Q: The target is an LpdD-like chaperone-like domain-containing protein from Methanosarcinaceae.

Target sequence: MKTSKTIGRLTLLLEGKEVGSDLLVTLTGGKAHIGAAALAYPDKETGRITASVLSAPGHKEEKIALDGAKTLSKETKKTVLFAAGIHLDDISAEEIEEINKTCAEMVQNCLKNLD

Starting nanobody, numbered sequentially: EVQLVESGGGLVQAGGSLRLFCAASGFTVRTYRMAWLRQAPGKRREWVADIYILGDTDYADSVKDRFTISRDNAKNTVSLQMNSLKPEDTAIYFCARRDPVWGEDDGYSEEEYPYWGQGTQVTVSS

A model of the two together, with the target as the first chain:
């Protein structure tokens, strides 16, 4: 599954694929790379999601990866690995907010296209 | 407008079976996590079963192996097959749609059901 959205000078690309019964999802923008990755899965005892995140210093990507993995895992009951990498030179605070909002929207809409 | 309408409830003897139906309109059941909940008189609403977007299911311990949640994407319905019914299963049964919650601080650890139907009564006599 693959979808994109352009906001101003940045095009965000969301891609997903199956790894066995698990999901691997990437969200990239600008100069593609991996700034953070998160693994989320359902806790068998509570139905809540357990997640872990690995990142270099890059706070926006860490939260995007974590929230994306958790959201997808909550709605699919699958283990999800979510990798994020977004790079834009001279990024403004307004651009950061719009990127975060758009990433959330893209991930939530991705649920309609999983299969 | 999102609507959920439950049906199929009734009076049944202990050990019997019923099948509940939930007709959905205003959205596609295939693209949402759907649930059945129930409420006995004087008690809090309790979760019964979920069907996840990709078809996996989950059940409360009290109904596991007796109840089966399923969906029919062509009819846009969710069903609950209830077998080996007990008097303690007596309740109003509700069909509910779960909306995704983004982020850990926005209540990701709690389930949220913004849309649910009027319910259908199930009464199990001894």
């Amino acid at each position: 599954m693959k979808t994109s959205k352009t906001i101003g000078r940045l095009t965000l690309l969301l891609e997903g694929k199956e790894v066995g019964s698990d999901l691997l999802v990437t969200l990239t923008g600008g100069k593609a790379h991996i700034g953070a990755a998160a693994l989320a899965y359902p806790d068998k005892e509570t139905g809540r999601i357990t997640a872990s995140v690995l990142s270099a210093p890059g706070h926006k990507e860490e939260k995007i990866a974590l929230d994306g993995a958790k959201t997808l895992s909550k709605e699919t009951k699958k283990t999800v690995l979510f990798a994020a990498g977004i790079h834009l030179d001279d990024i403004s605070a307004e651009e950061i907010e719009e990127i975060n909002k758009t990433c959330a929207e893209m991930v939530q809409n991705c649920l309609k296209n999983l299969d | 407008e999102v609507q959920l309408v439950e049906s199929g409830g009734g009076l049944v003897q202990a050990g019997g079976s019923l099948r509940l139906f939930c007709a959905a309109s205003g959205f596609t059941v295939r693209t949402y996590r759907m649930a059945w909940l129930r409420q006995a008189p004087g008690k809090r609403r309790e979760w019964v079963a979920d069907i996840y977007i990709l078809g996996d299911t989950d059940y409360a311990d009290s109904v596991k192996d007796r109840f089966t949640i399923s969906r029919d994407n062509a009819k846009n319905t969710v069903s609950l097959q209830m077998n080996s019914l007990k008097p303690e299963d007596t309740a109003i049964y509700f069909c509910a749609r779960r909306d995704p919650v983004w982020g850990e601080d926005d209540g990701y650890s709690e389930e949220e059901y913004p849309y649910w139907g009027q319910g259908t009564q199930v009464t199990v006599s001894s």

All structures and outcomes here are computed predictions, not measurements.

Binder Y52, in CDR2, rests against target E75, T76 and K77. Predict the consequence of Y52N for engagement.

A: Probably much weaker engagement, so the starting design remains the incumbent. No reliable pose emerges, but asparagine may be too small to replace the ring's packing.

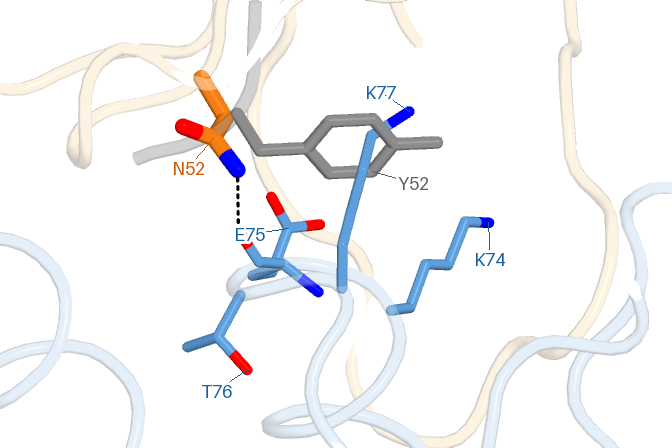
Y52N, with the old side chain gray, the new one orange and target K74 to K77 blue. The close-ups each come from a single predicted structure, whose polar contacts are dashed; a bond that most other predictions lack is treated as absent in the text.

Q: Binder I53 contacts target E75 and L111, with a backbone hydrogen bond to E75, while G103 in CDR3 grazes target D67, T71 and K74. Could I53H with G103Y give a tighter hold?

A: No, a far looser hold is predicted, and the pose is uncertain. Histidine's polarity or tyrosine's bulk could be responsible.

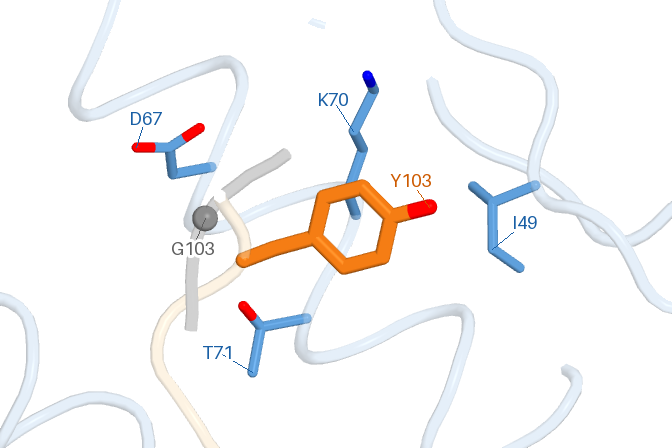
G103Y beside target I49, D67, K70 and T71.

Q: In CDR3, W102 lies against target D67, G68, T71, A104 and V107, and binder E104 forms a salt bridge with target K70. Does W102F with E104W improve affinity?

A: No, predicted affinity is about equal, and the incumbent stays. Phenylalanine keeps those contacts except target T71, while the new tryptophan finds no steady partner. A smaller ring seems tolerable, and that salt bridge dispensable.

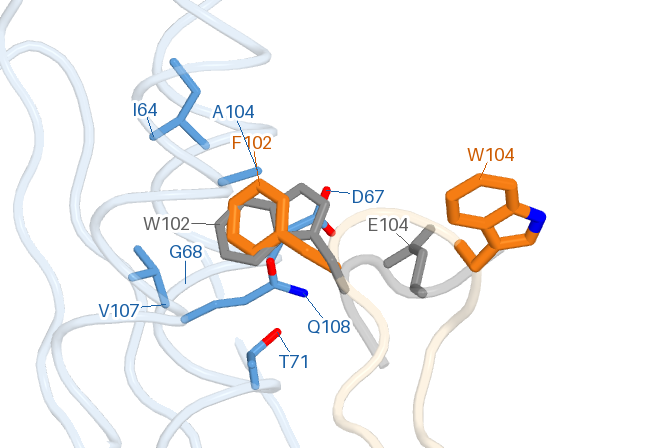
W102F and E104W, with target residues including D67, G68, T71, A104 and V107.

Q: Binder I53 touches target E75 and L111, while G107 in CDR3 has no lasting contact. Might a candidate with I53L and G107I bind more poorly?

A: No, it is expected to bind better and becomes the incumbent. Binder L53 keeps its contacts and adds target L114. Binder I107 nestles against target P42, G47, R48 and I49, bonding backbone to backbone with G47. Binder D105 gains a salt bridge to target R48 and a backbone bond to I49, and binder G103 bonds to target T71, though binder R98 loses its bridge to target E75. Isoleucine plausibly anchors CDR3 on an additional patch, but neither substitution is tested alone.

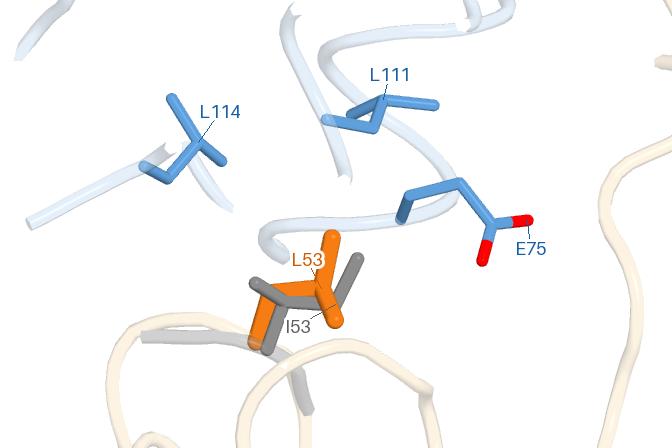
I53L beside target E75, L111 and L114.

Q: Binder Y52 still lies along target E75, T76 and K77. If the Y52D candidate were made, would it lose grip?

A: Yes, its modelled grip loosens greatly. Aspartate makes no steady contact, and binder L53 loses its packing and backbone bond with target E75. Target K77 gains a salt bridge with binder D50 but sits near the like-charged binder R33. The ring probably helps seat CDR2.

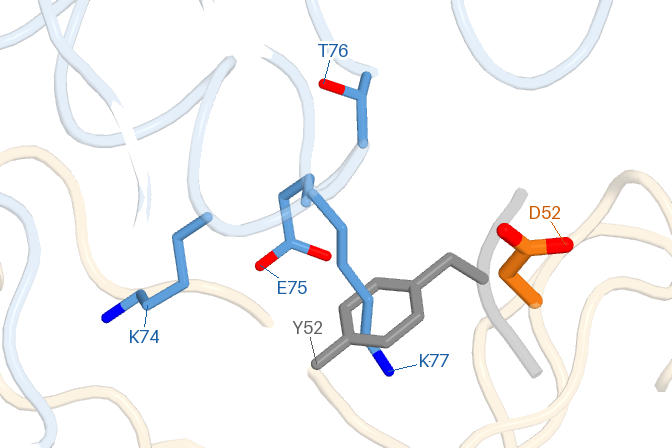
Y52D beside target K74 to K77.

Q: Binder E104 now only brushes target K74. Should I prioritize E104D?

A: Yes, predicted binding rises, and this becomes the incumbent. Aspartate forms a salt bridge with target K74. Binder Y59 gains a backbone hydrogen bond to target K44, while binder D105 loses a bridge to target K70. The shorter side chain likely places the same charge better.

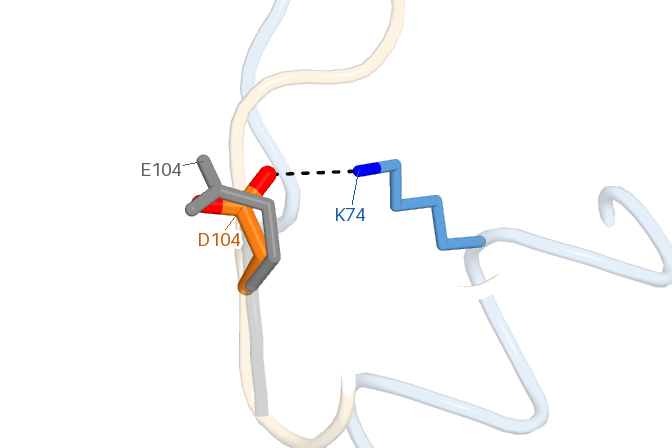
E104D beside target K74.

Q: E111 in CDR3 has no stable target contact. Predict the consequence of E111D.

A: Probably no change in engagement, so the incumbent stands. Aspartate finds no partner either, and binder W102 losing touch with target Q108 appears to cost little.

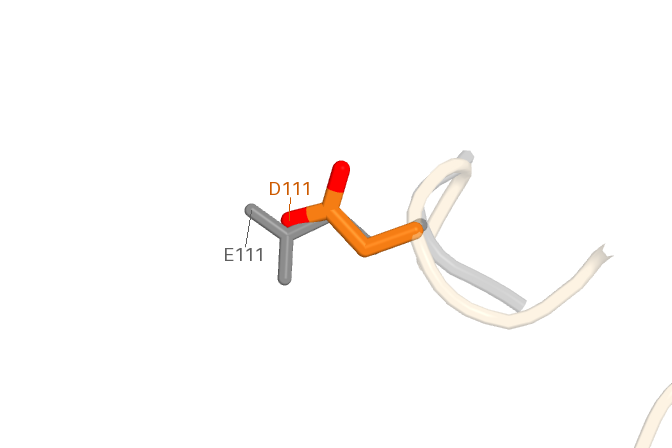
E111D, with no target residue close enough to draw.

Q: R33 in CDR1 hydrogen-bonds to the backbone of target K74, and binder D56 touches target K77 and pairs with K78. Could R33K with D56P tighten the hold?

A: No, the computed hold is far looser. Binder K33 merely grazes target E75, and proline keeps the contact with target K77 but lacks the salt bridge. Binder L54, Y59 and W102 also shed contacts. Losing either the hydrogen bond or the bridge could explain the drop.

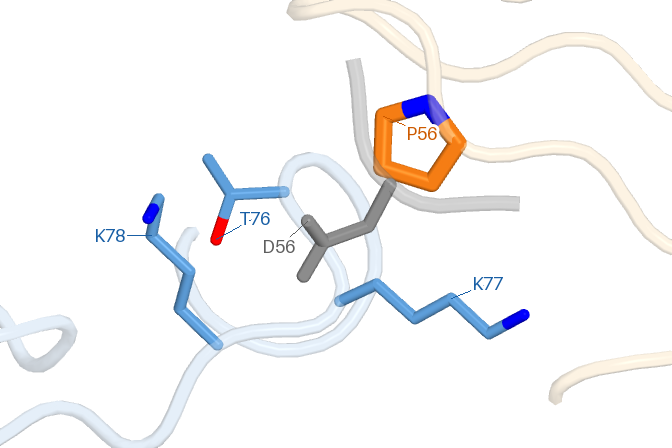
D56P beside target T76, K77 and K78.

Q: Binder L54 sits against target L23, T76, K78 and L114, and binder V101 skims target T71. Does L54R with V101L give better affinity than the incumbent has?

A: No, predicted affinity is much poorer. Arginine gains a salt bridge with target E18 and a hydrogen bond to the D115 backbone, while the new leucine still skims target T71. However, binder R33, Y59 and P100 lose their respective links to target K74, K44 and L111. The new bonds may come at the cost of the wider fit.

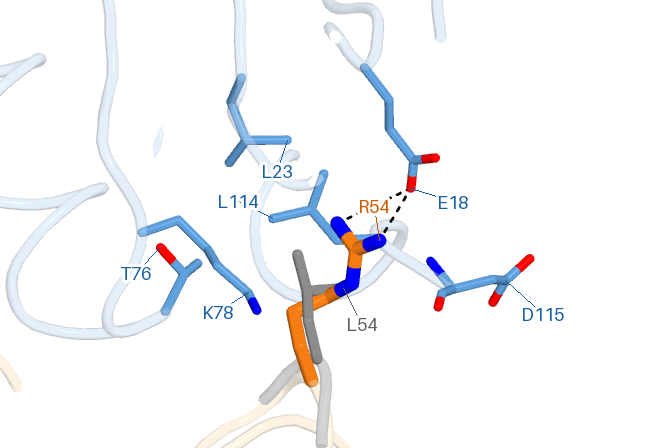
L54R among target E18, L23, T76, K78, L114 and D115.

Q: The backbones of binder G103 and D106 bond to target T71 and K74 respectively, and the aspartate leans on target R48. Might G103A with D106E bind more poorly?

A: Yes, poorer binding is expected. Both bonds survive and alanine contacts target D67, but glutamate gives up the packing on target R48. That loss, or reduced loop flexibility without glycine, may be the cause.

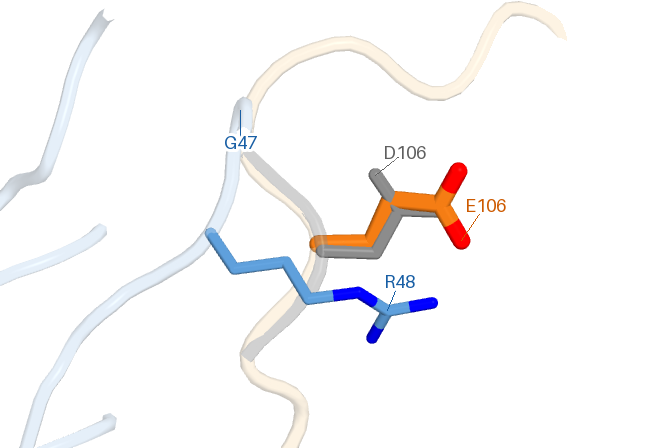
D106E beside target G47 and R48.

Q: Binder Y52 contacts target E75, T76 and K77 in this incumbent too. If Y52N were made here, would it lose grip?

A: Yes, its predicted grip loosens sharply, again without a dependable pose. The added CDR3 contacts apparently cannot make up for the missing ring.

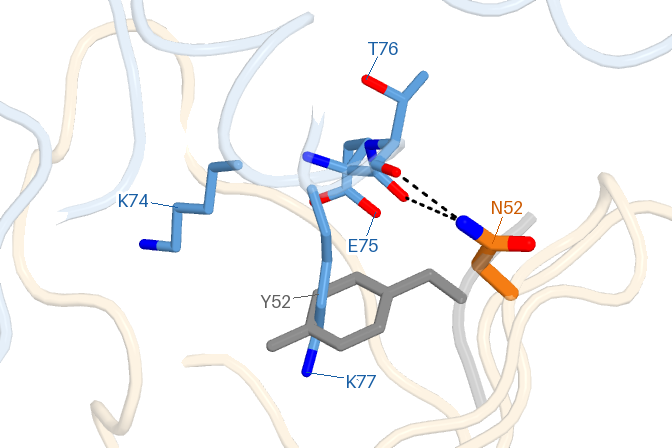
Y52N beside target K74 to K77.

Q: Y52R replaces that same ring, and D106L replaces the aspartate touching target R48 and K74. Should I prioritize this pair?

A: No, computed binding falls steeply, and no trustworthy pose is available to explain it. The other substitutions at binder position 52 suggest that losing tyrosine could suffice, though D106L may contribute.

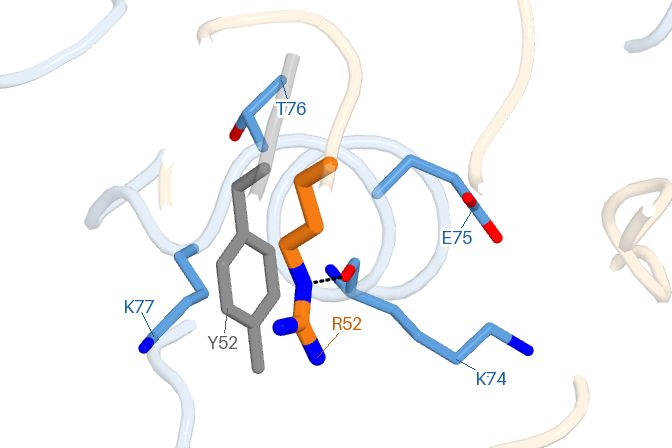
Y52R beside target K74 to K77.

Q: Binder D104 and E112 both form salt bridges with target K74, the glutamate also lying near the like-charged target E75. Predict the consequence of D104K with E112V.

A: Probably much weaker engagement. Both bridges vanish: the new lysine offers target K74 only a backbone bond, and valine has no steady contact. Binder R98 regains target E75, but binder D58 and Y59 lose target K44. Target K74 seems to need acidic partners.

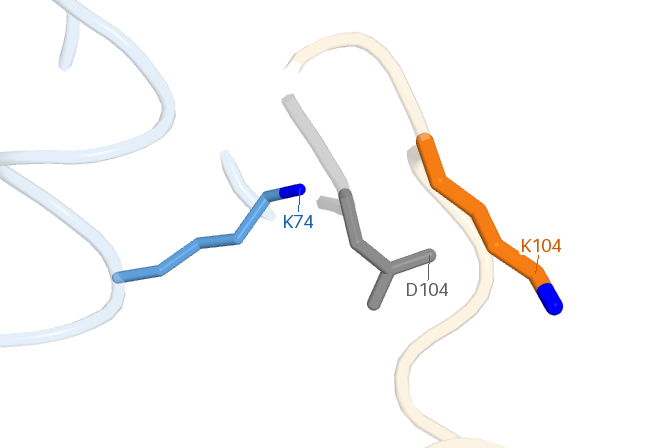
D104K beside target K74.

Q: R30 in CDR1 lightly touches target L114 and D115, and P114 in CDR3 has no persistent contact. Could R30K with P114N give a tighter hold?

A: Yes, a tighter hold is predicted, making this the incumbent. Lysine only grazes target D115, and asparagine has no steady partner, so the contacts do not explain the gain.

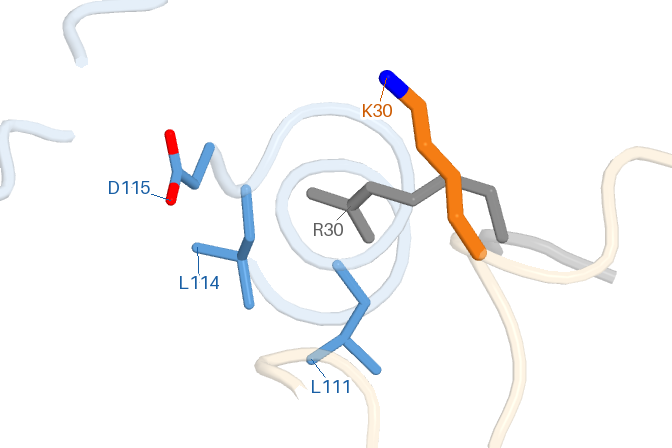
R30K beside target L111, L114 and D115.

Q: Binder L54 contacts target T76, K78 and L114. Binder D105 pairs with target R48, touches I49 and K70, and bonds to the I49 backbone. Does L54F with D105E improve affinity?

A: No, modelled affinity is poorer. Both positions keep their partners, and glutamate adds a bridge to target K70, but binder D56 loses its bridge to target K78 and binder W102 loses target Q108. The larger side chains may nudge other residues out of place.

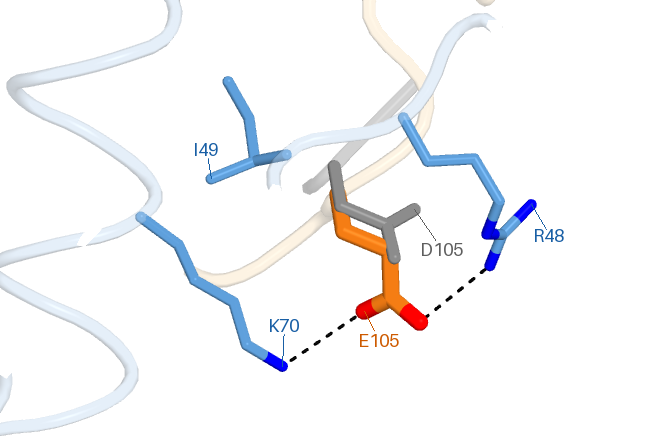
D105E beside target R48, I49 and K70.

Q: Binder R33 and D106 both hydrogen-bond with target K74, and the aspartate also touches target R48. Might R33H with D106Q bind more poorly?

A: Yes, far poorer binding is expected. Glutamine preserves the aspartate's contacts, but histidine only brushes target K74 and E75. Binder R98 takes over the bond to the target K74 backbone, bringing like charges together. Losing arginine's reach or aspartate's charge could be to blame.

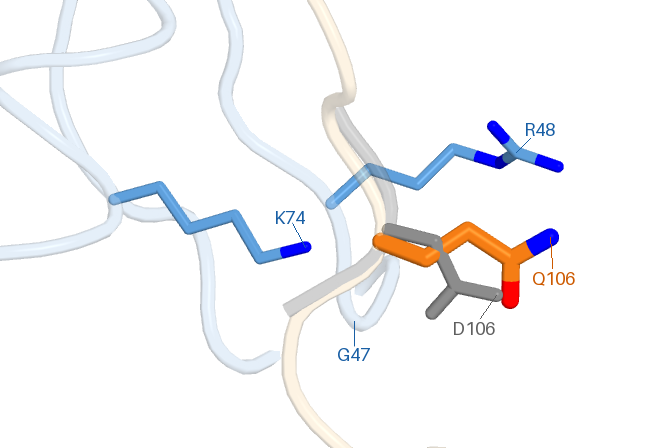
D106Q beside target G47, R48 and K74.

Q: Which design is best overall?

A: The incumbent carrying R30K, I53L, E104D, G107I and P114N, which has a confidently modelled interface and is predicted to bind far better than the start.

Its sequence: EVQLVESGGGLVQAGGSLRLFCAASGFTVKTYRMAWLRQAPGKRREWVADIYLLGDTDYADSVKDRFTISRDNAKNTVSLQMNSLKPEDTAIYFCARRDPVWGDDDIYSEEEYNYWGQGTQVTVSS

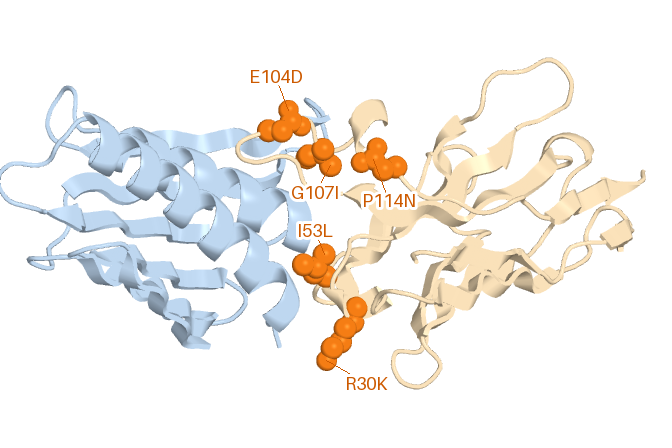
The final complex, with the target pale blue, the binder pale orange and the substituted side chains as orange spheres.

Q: What does this target want from a binder?

A: In CDR2, the predictions favor tyrosine at 52 against target E75, T76 and K77, leucines at 53 and 54 near target L111 and L114, and aspartates at 56 and 58 for target K78 and K44. In CDR1, they favor arginine at 33 reaching the target K74 backbone.

In CDR3, they favor an aromatic ring at 102 against the target's helices, glycine at 103 and hydrophobic I107 on the patch around target P42 and I49. Acids suit the nearby positive charges: binder D104 and E112 for target K74, and binder D105 and D106 for target R48.

They argue most clearly against replacing binder Y52. With less certainty, because those substitutions come in pairs, they also disfavor shortening binder R33, enlarging binder L54 or G103, lengthening the aspartates at 105 and 106, and removing the acids facing the target's lysines.